# An antibody at an arginine-edged site

An arginine on a loop of our target reached into the antibody, where it met an aromatic ring and acidic side chains. The target was a KANL3/Tex30 alpha/beta hydrolase-like domain-containing protein from Actinomycetes, and the binder was an Fv. Every structure and every effect on binding here was predicted by computation, not measured.

Target: MTVAEAVGSALGIPVLRLDFPARLAGRRAPDRAPVAVAHVHEQAAAFCAEHRIEPDALLLGGRSYGGRMCSMAVAEGLPCAGLALLSYPLHPPGKPERLRVEHFGALVVPVLWVSGERDPFGRPDEVDAHVGAIPGPVTRVHLPGAHDVRGKDAEVAAAVVDWAARL

Starting Fv: VH: EVQLQQSGPELVKPGASVKMSCKASGYTFTLYWIHWNKQSHGKSLEWIGYIDPEDGDTGYNHKFKGKATLTVDKSSSTAYMDVRTLTSEDSAVYYCGRETHAVLTYWGQGTTLTVSS VL: DVLMTQTPLSLPVSLGDQASISCRSSQTVSKYNGFYFFEWYLQKPGQSPKLLIYKASNRFSGVPDRFSGSGSGTDFTLKISRVEAEDLGVYYCFQETNNVFTFGGGTKLEIK

The two are predicted to dock like this:
């Protein structure tokens, strides 16, 4: 059971697990960011329409690349009630100067930030240095592990459920 | 409102290089890619390349590889194009443009480059 | 490399006429969720190009409904149901295939 499915079951809400176009086509390389962000907008709108959800009641989020694409969509105005960032890739491993944080000032919704304590894409001290730029209220959760946070799906799902219940 | 303000006209000699700019305003610069296009007088548009302002990643039309170099400066929200080893065939109007969700949506006003002896 | 063949190169019309412009790609244009990465632009004299149609058939905000786009695969068409004076200028198609972008050669829409 995925994190998304566990959250949906616990909250009694519909859930969409979004696949990006490159993966749906069986390609190994990820989409260009503009294509992936466009896909987030389109799938969020379709999901809200299908389930008759007000756009500003949507909970949005993702792991790593997917979370970053969701954060970019929200920064450019996609309505949602909250944004869950799971292992957000602040920078490539070994390249801490290549930060992916310039849009944080536009994140005005509640944000859940879940990261591994040894994540080479962003250690907790690096995360602390940058999440202050997010105007929305930020909930931080640290878990043991690296970028994948292996074996912690239940803990991640519980963190998302607990955060979502407080919104 | 989204605006792309390009640098002014350039008159340069053959063999020189030129660097032109495209200053973005009205949005968060790193969220959207910038494209560059060339239009020789009385001719069609040609796509030169794109740049992702977040990390500087580029893609080029093979015709312009080695001829044009795209860069950005995040702190000034400005994209740049450097065109080297100029000839009269480089005389053109050069446009920057911003894509929105994979669609080239906004265009700068153009920079006229004249390469003349 | 993808070649875009745009026809006609010049299209003289009277105001109120129907106009039709075609683009043919040498390769199938990239597709996303059933939509093609294919656009139409209008460039009026002395101006930058302006977006008219995206995803082959969607009108951009503010574009009058007399403009319509259609097509699939390699063949795409822009139609103007009743040409007005503000529609005169040069039309360009534009496509993406595997992160490489190509303009058509342009079609000048002008008064007879």
């Amino acid at each position: 059971m995925t994190v998304a499915e566990a959250v949906g079951s616990a909250l009694g809400i519909p859930v969409l697990r979004l696949d990006f176009p490159a993966r749906l086509a069986g390609r190994r390389a990820p989409d260009r960011a503009p294509v992936a962000v466009a896909h987030v907008h389109e799938q969020a709108a379709a999901f809200c329409a299908e389930h008759r959800i007000e756009p500003d009641a949507l909970l949005l989020g993702g792991r790593s690349y997917g979370g970053r694409m969701c954060s970019m969509a929200v920064a450019e105005g996609l309505p949602c009630a909250g944004l869950a960032l799971l292992s957000y890739p602040l920078h490539p491993p070994g390249k801490p100067e290549r930060l992916r944080v310039e849009h944080f000032g536009a994140l005005v919704v509640p944000v859940l930030w879940v990261s591994g304590e040894r994540d080479p894409f962003g250690r907790p001290d690096e995360v602390d240095a940058h999440v202050g730029a997010i105007p929305g209220p930020v909930t931080r959760v640290h878990l043991p592990g690296a970028h994948d946070v292996r074996g912690k799906d239940a803990e991640v799902a519980a963190a998302v459920v607990d955060w979502a219940a407080r919104l | 409102e989204v605006q792309l303000q390009q640098s002014g006209p350039e008159l340069v000699k053959p063999g020189a290089s030129v660097k032109m700019s495209c200053k973005a305003s009205g949005y968060t610069f790193t969220l959207y890619w910038i494209h560059w296009n060339k239009q020789s007088h009385g001719k069609s548009l040609e796509w030169i390349g794109y740049i992702d302002p977040e990390d500087g990643d580029t893609g080029y039309n093979h015709k312009f590889k080695g001829k044009a170099t795209l860069t950005v400066d995040k702190s000034s929200s400005t994209a740049y194009m450097d065109v080297r080893t100029l000839t009269s065939e480089d005389s053109a109007v050069y446009y920057c443009g911003r894509e929105t969700h994979a669609v080239l949506t906004y265009w700068g006003q153009g920079t006229t480059l004249t390469v003349s002896s | 490399d993808v070649l875009m063949t745009q026809t006609p190169l010049s299209l003289p019309v009277s105001l109120g006429d129907q106009a039709s412009i075609s683009c043919r790609s040498s390769q199938t244009v990239s597709k996303y969720n059933g939509f093609y990465f294919f656009e139409w632009y209008l460039q009026k004299p002395g101006q930058s190009p302006k977006l008219l149609i995206y995803k082959a058939s969607n009108r951009f905000s503010g574009v009058p409904d007399r403009f319509s786009g259609s097509g699939s695969g390699t063949d795409f068409t822009l139609k103007i149901s009743r040409v007005e004076a503000e529609d005169l200028g040069v039309y360009y198609c534009f496509q993406e295939t595997n992160n490489v972008f190509t303009f058509g050669g342009g079609t000048k829409l002008e008064i007879k």

Numbering runs sequentially along each chain; antibody residues carry VH or VL, and unlabelled residues belong to the target. That arginine, R32, began in salt bridges with VH E99 and VL E96, with VH W33 against it. Elsewhere, VH L31 lay on M72, A75 and H103, while VH H101 hydrogen-bonded to H41 and E76. Each variant was compared with the parent sequence, the best design up to that point.

## 1. VL Y32T and F35K

Against the target, VL Y32T with F35K made for a better predicted binder. In CDR-L1, the tyrosine had touched P21, V35 and H39 and hydrogen-bonded to the H39 backbone and E42. Threonine kept only P21, and VL position 35 made no steady contact before or after. The contacts did not explain the gain, but both mutations were carried forward.

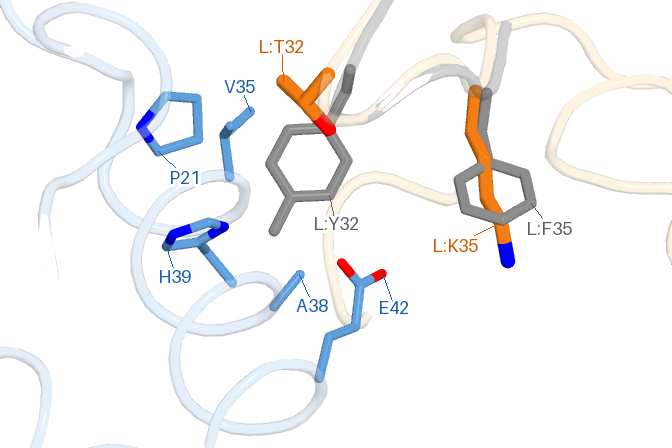
VL Y32T and F35K near P21, H39 and E42, with old side chains gray, new ones orange and target residues blue. Here and below, any dashes link polar atoms that lie close in one sampled model; the text follows the consensus of the predictions, so the two can differ.

## 2. VH W33D and E54Y, VL F37L

A quick pass on VH W33D and E54Y with VL F37L: predicted binding suffered badly. The original residues had supplied packing on R32 and P34, a salt bridge to R68, and packing on V35, respectively. No reliable pose emerged, and the blame could not be divided.

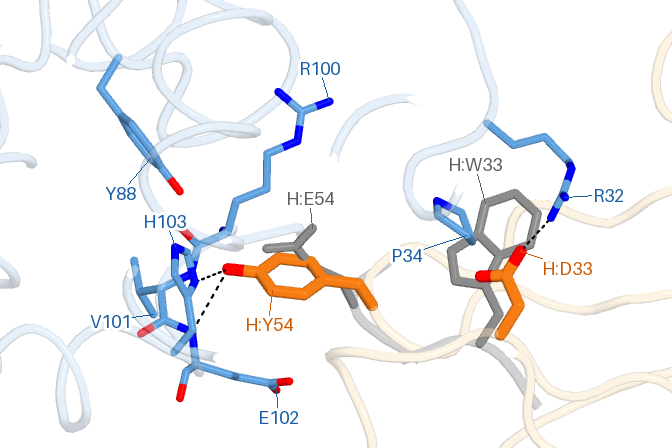
VH E54Y and W33D with R32, P34, R100 and H103.

## 3. VH D55E and VL N33D

Swapping in VH D55E and VL N33D left predicted binding about equally good. The longer glutamate in CDR-H2 reached R68, R98 and R100, where aspartate had only grazed R98. VL D33 kept the H39 hydrogen bond and added Q43. However, VH L31 and H101 lost their packing on E76, perhaps offsetting these additions. The parent sequence stood.

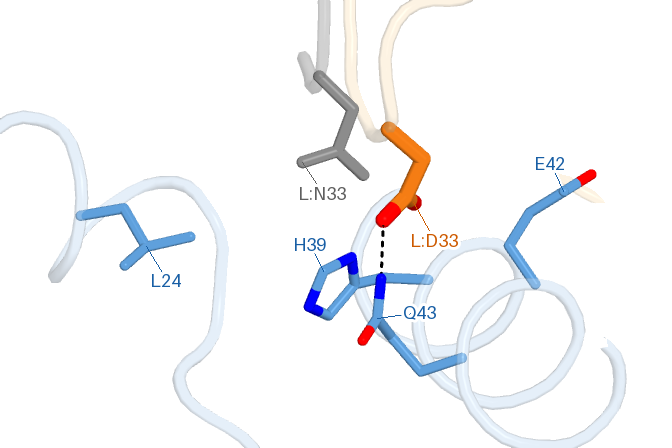
VL N33D beside H39, E42 and Q43.

## 4. VH Y32R and E54D

VH Y32R with E54D made for a far worse predicted binder, with no trustworthy pose. The tyrosine had rested on E76, and the glutamate had paired with R68. Both replacements looked electrostatically sensible, but losing the ring or shortening the acid may have spoiled the fit.

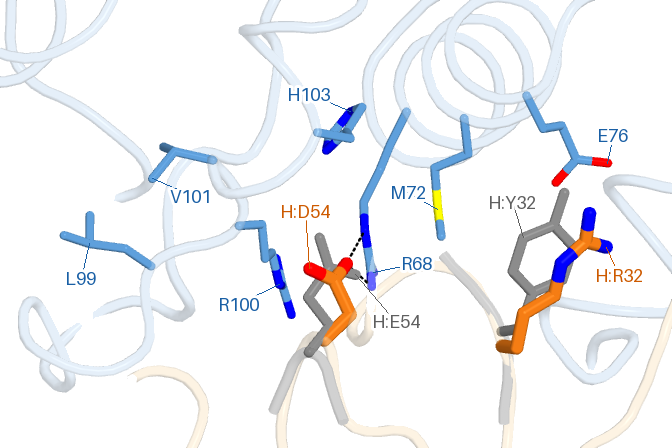
VH E54D and Y32R with R68, E76 and R100.

## 5. VH L31M and A102L

On a first look, VH L31M with A102L seemed to hurt predicted binding severely. Leucine had nestled among M72, A75, E76 and H103, while the CDR-H3 alanine sat against V35. A more flexible methionine or a bulkier leucine might have disturbed these close fits, though the pose was too uncertain to tell.

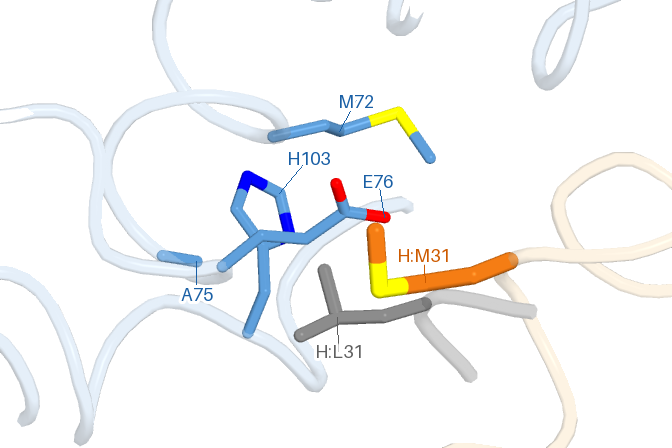
VH L31M among M72, A75, E76 and H103.

## 6. VH W33Y and VL E96N

Swapping in VH W33Y and VL E96N gave a stronger predicted binder. Tyrosine preserved the packing on R32 and P34 and added a hydrogen bond to the A33 backbone. Asparagine gave up the R32 salt bridge, which was evidently dispensable in this combination. Framework residue VH K74 also gained a salt bridge to E102. This became the parent sequence.

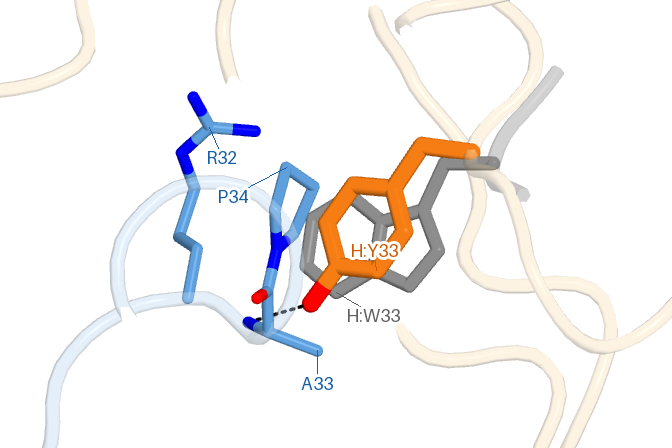
VH W33Y beside R32, A33 and P34.

## 7. VH T30V, P53T and E54Y

Against the target, VH T30V, P53T and E54Y together improved predicted binding. The glutamate had paired with R68 but sat near the like-charged E102. Tyrosine instead packed on M72, R100, E102 and H103, hydrogen-bonding to H103 and the backbone of V101 and E102. VH V30 still touched E102, and VH T53 made no steady contact. The ring offered a plausible explanation, though it was not tested alone. All three mutations were kept.

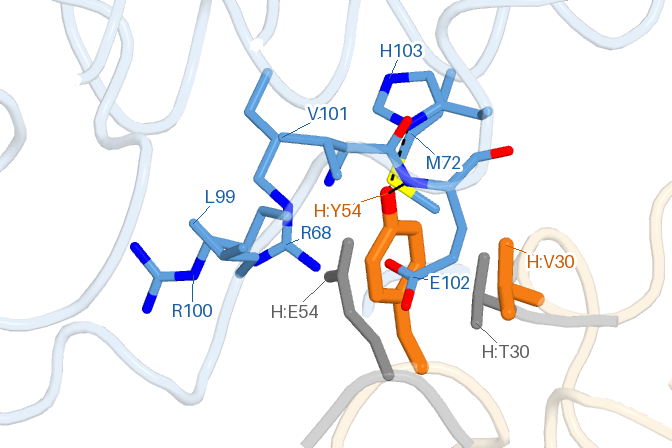
VH E54Y and T30V with R68, M72, R100, E102 and H103.

## 8. VH D55E and VL N99W

A quick pass on VH D55E with VL N99W: predicted binding fell sharply, and no dependable pose remained. VH D55 had scarcely reached R98, whereas the CDR-L3 asparagine had packed against and hydrogen-bonded to R32. Since VH D55E was tolerated in variant 3, I suspected that tryptophan crowded the arginine.

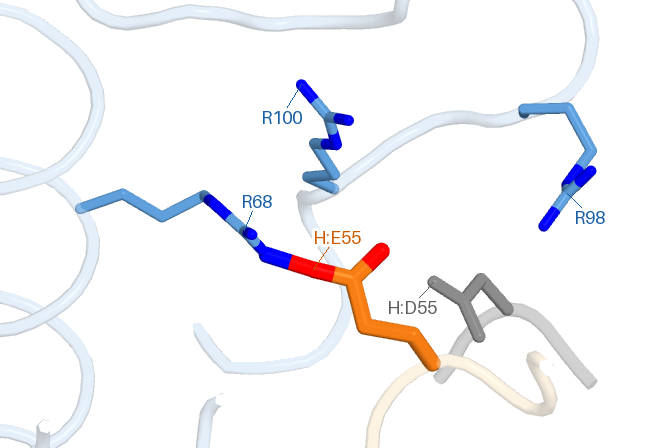
VH D55E near R68, R98 and R100.

## 9. VH Y33W and Y54E

Swapping VH Y33W and Y54E back in left an about equally good predicted binder. Tryptophan packed on R32, A33 and P34 without the backbone hydrogen bond, and glutamate traded the tyrosine's loop contacts for R68. The tyrosines were therefore not essential as a pair, and their partner mutations may have contributed to the earlier gains. The parent sequence stayed.

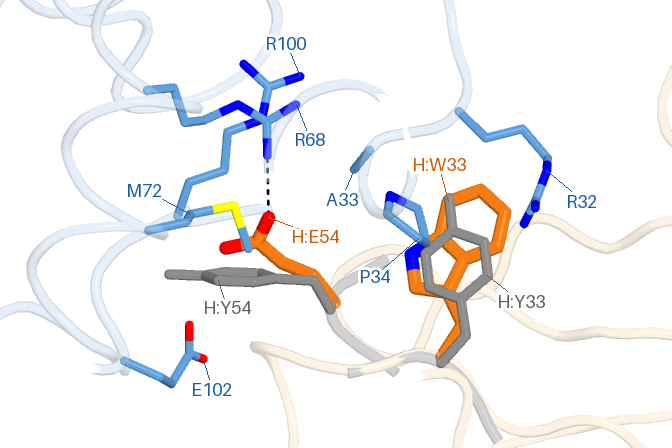
VH Y54E and Y33W with R32, P34, R68 and E102.

## 10. VH L31V and Y33M

VH L31V with Y33M made for a much worse predicted binder. The shorter valine held only M72, losing A75, E76 and H103. Methionine kept P34 but let go of R32 and the A33 backbone. Thinner packing at both CDR-H1 positions probably accounted for the drop.

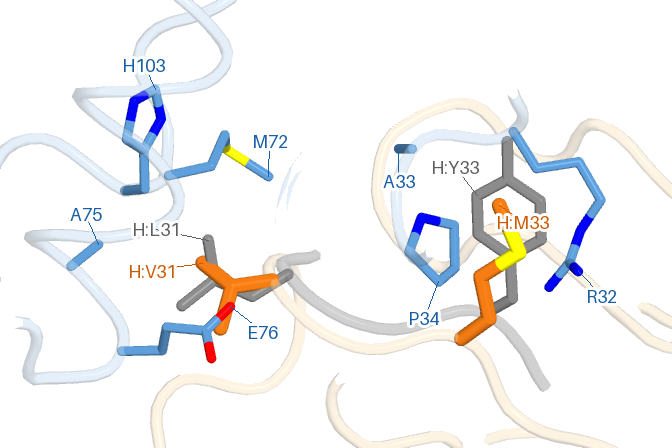
VH L31V and Y33M with R32, P34, M72 and H103.

## 11. VH L31V and Y54E

At first glance, VH L31V with Y54E seemed to hurt predicted binding. Valine reached M72 and E76 but missed A75 and H103. Glutamate regained R68 while surrendering the tyrosine's hydrogen bonds. Neither residue now touched H103, which may have mattered.

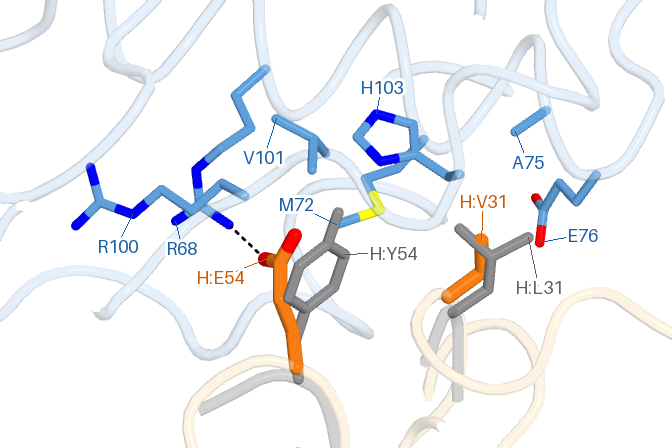
VH Y54E and L31V with R68, M72, A75 and H103.

## 12. VL F38L and V100I

Swapping in VL F38L and V100I left predicted binding essentially unchanged. Neither position made steady contact with the target before or after, and both stayed hydrophobic. The mutations were not kept.

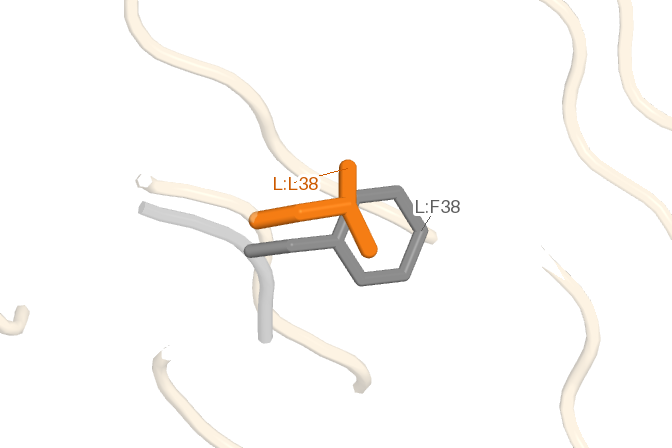
VL F38L, with no target residue close enough to draw.

## 13. VH L31Y and H101S

Against the target, VH L31Y with H101S made for a far worse predicted binder, lacking a credible pose. Tyrosine may have overfilled the leucine's niche by M72 and A75. Serine was probably too short to replace the CDR-H3 histidine, which had packed on A38, H41 and E76 and hydrogen-bonded to the latter two.

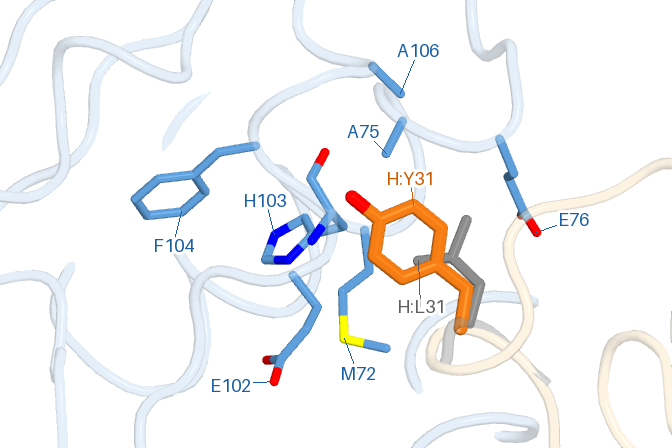
VH L31Y laid onto the parent sequence's pose, near M72, A75, E76 and H103.

## 14. VH Y54E and VL N33Y

A quick pass on VH Y54E with VL N33Y: predicted binding weakened. Glutamate again exchanged the ring's contacts for the R68 salt bridge. VL Y33 kept the H39 hydrogen bond and gained packing on L24, H39 and Q43, but lost the bond to E42. Either loss could have contributed.

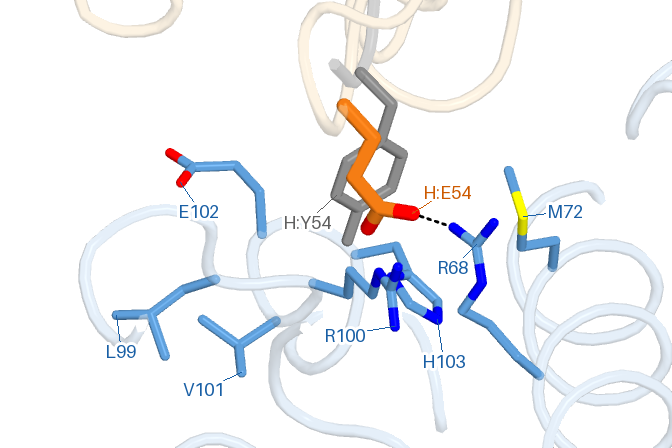
VH Y54E with R68, R100, E102 and H103.

## What the predictions favored

The best design was variant 7, predicted to bind far better than the start, with a confidently modelled interface. It carried VH T30V, W33Y, P53T and E54Y, and VL Y32T, F35K and E96N.

Final Fv: VH: EVQLQQSGPELVKPGASVKMSCKASGYTFVLYYIHWNKQSHGKSLEWIGYIDTYDGDTGYNHKFKGKATLTVDKSSSTAYMDVRTLTSEDSAVYYCGRETHAVLTYWGQGTTLTVSS VL: DVLMTQTPLSLPVSLGDQASISCRSSQTVSKTNGKYFFEWYLQKPGQSPKLLIYKASNRFSGVPDRFSGSGSGTDFTLKISRVEAEDLGVYYCFQNTNNVFTFGGGTKLEIK

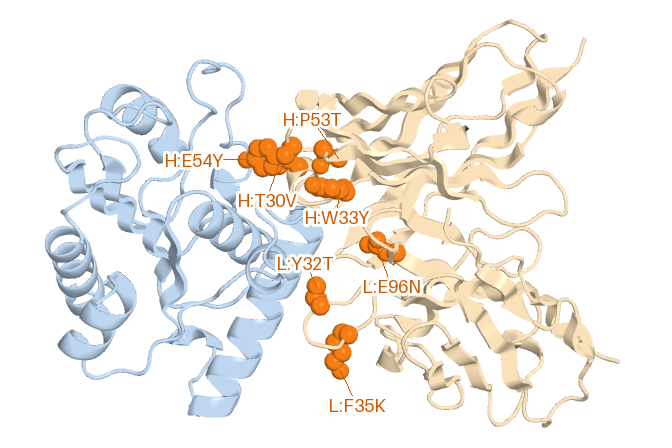
The final complex, with the target pale blue, the binder pale orange and side chains differing from the start as orange spheres.

Because mutations always came in groups, each preference remained an inference. Around R32 and P34, the predictions favored an aromatic at VH 33, either tyrosine or tryptophan, with acidic VH E99 and compact, polar VL N99 alongside.

The M72, A75 and H103 patch appeared to want leucine at VH 31, as every variant replacing it fared worse. Tyrosine at VH 54 suited the neighboring loop, although glutamate was tolerated alongside VH W33. VH Y32 and H101 supplied rings and hydrogen bonds at E76, little VH A102 fitted against V35, and VL N33 and K55 offered polar partners to E42.

The predictions argued against losing the ring at VH 32, 33 or 101, adding bulk at VH 102 or VL 99, and assuming that extra salt bridges would improve binding to this target.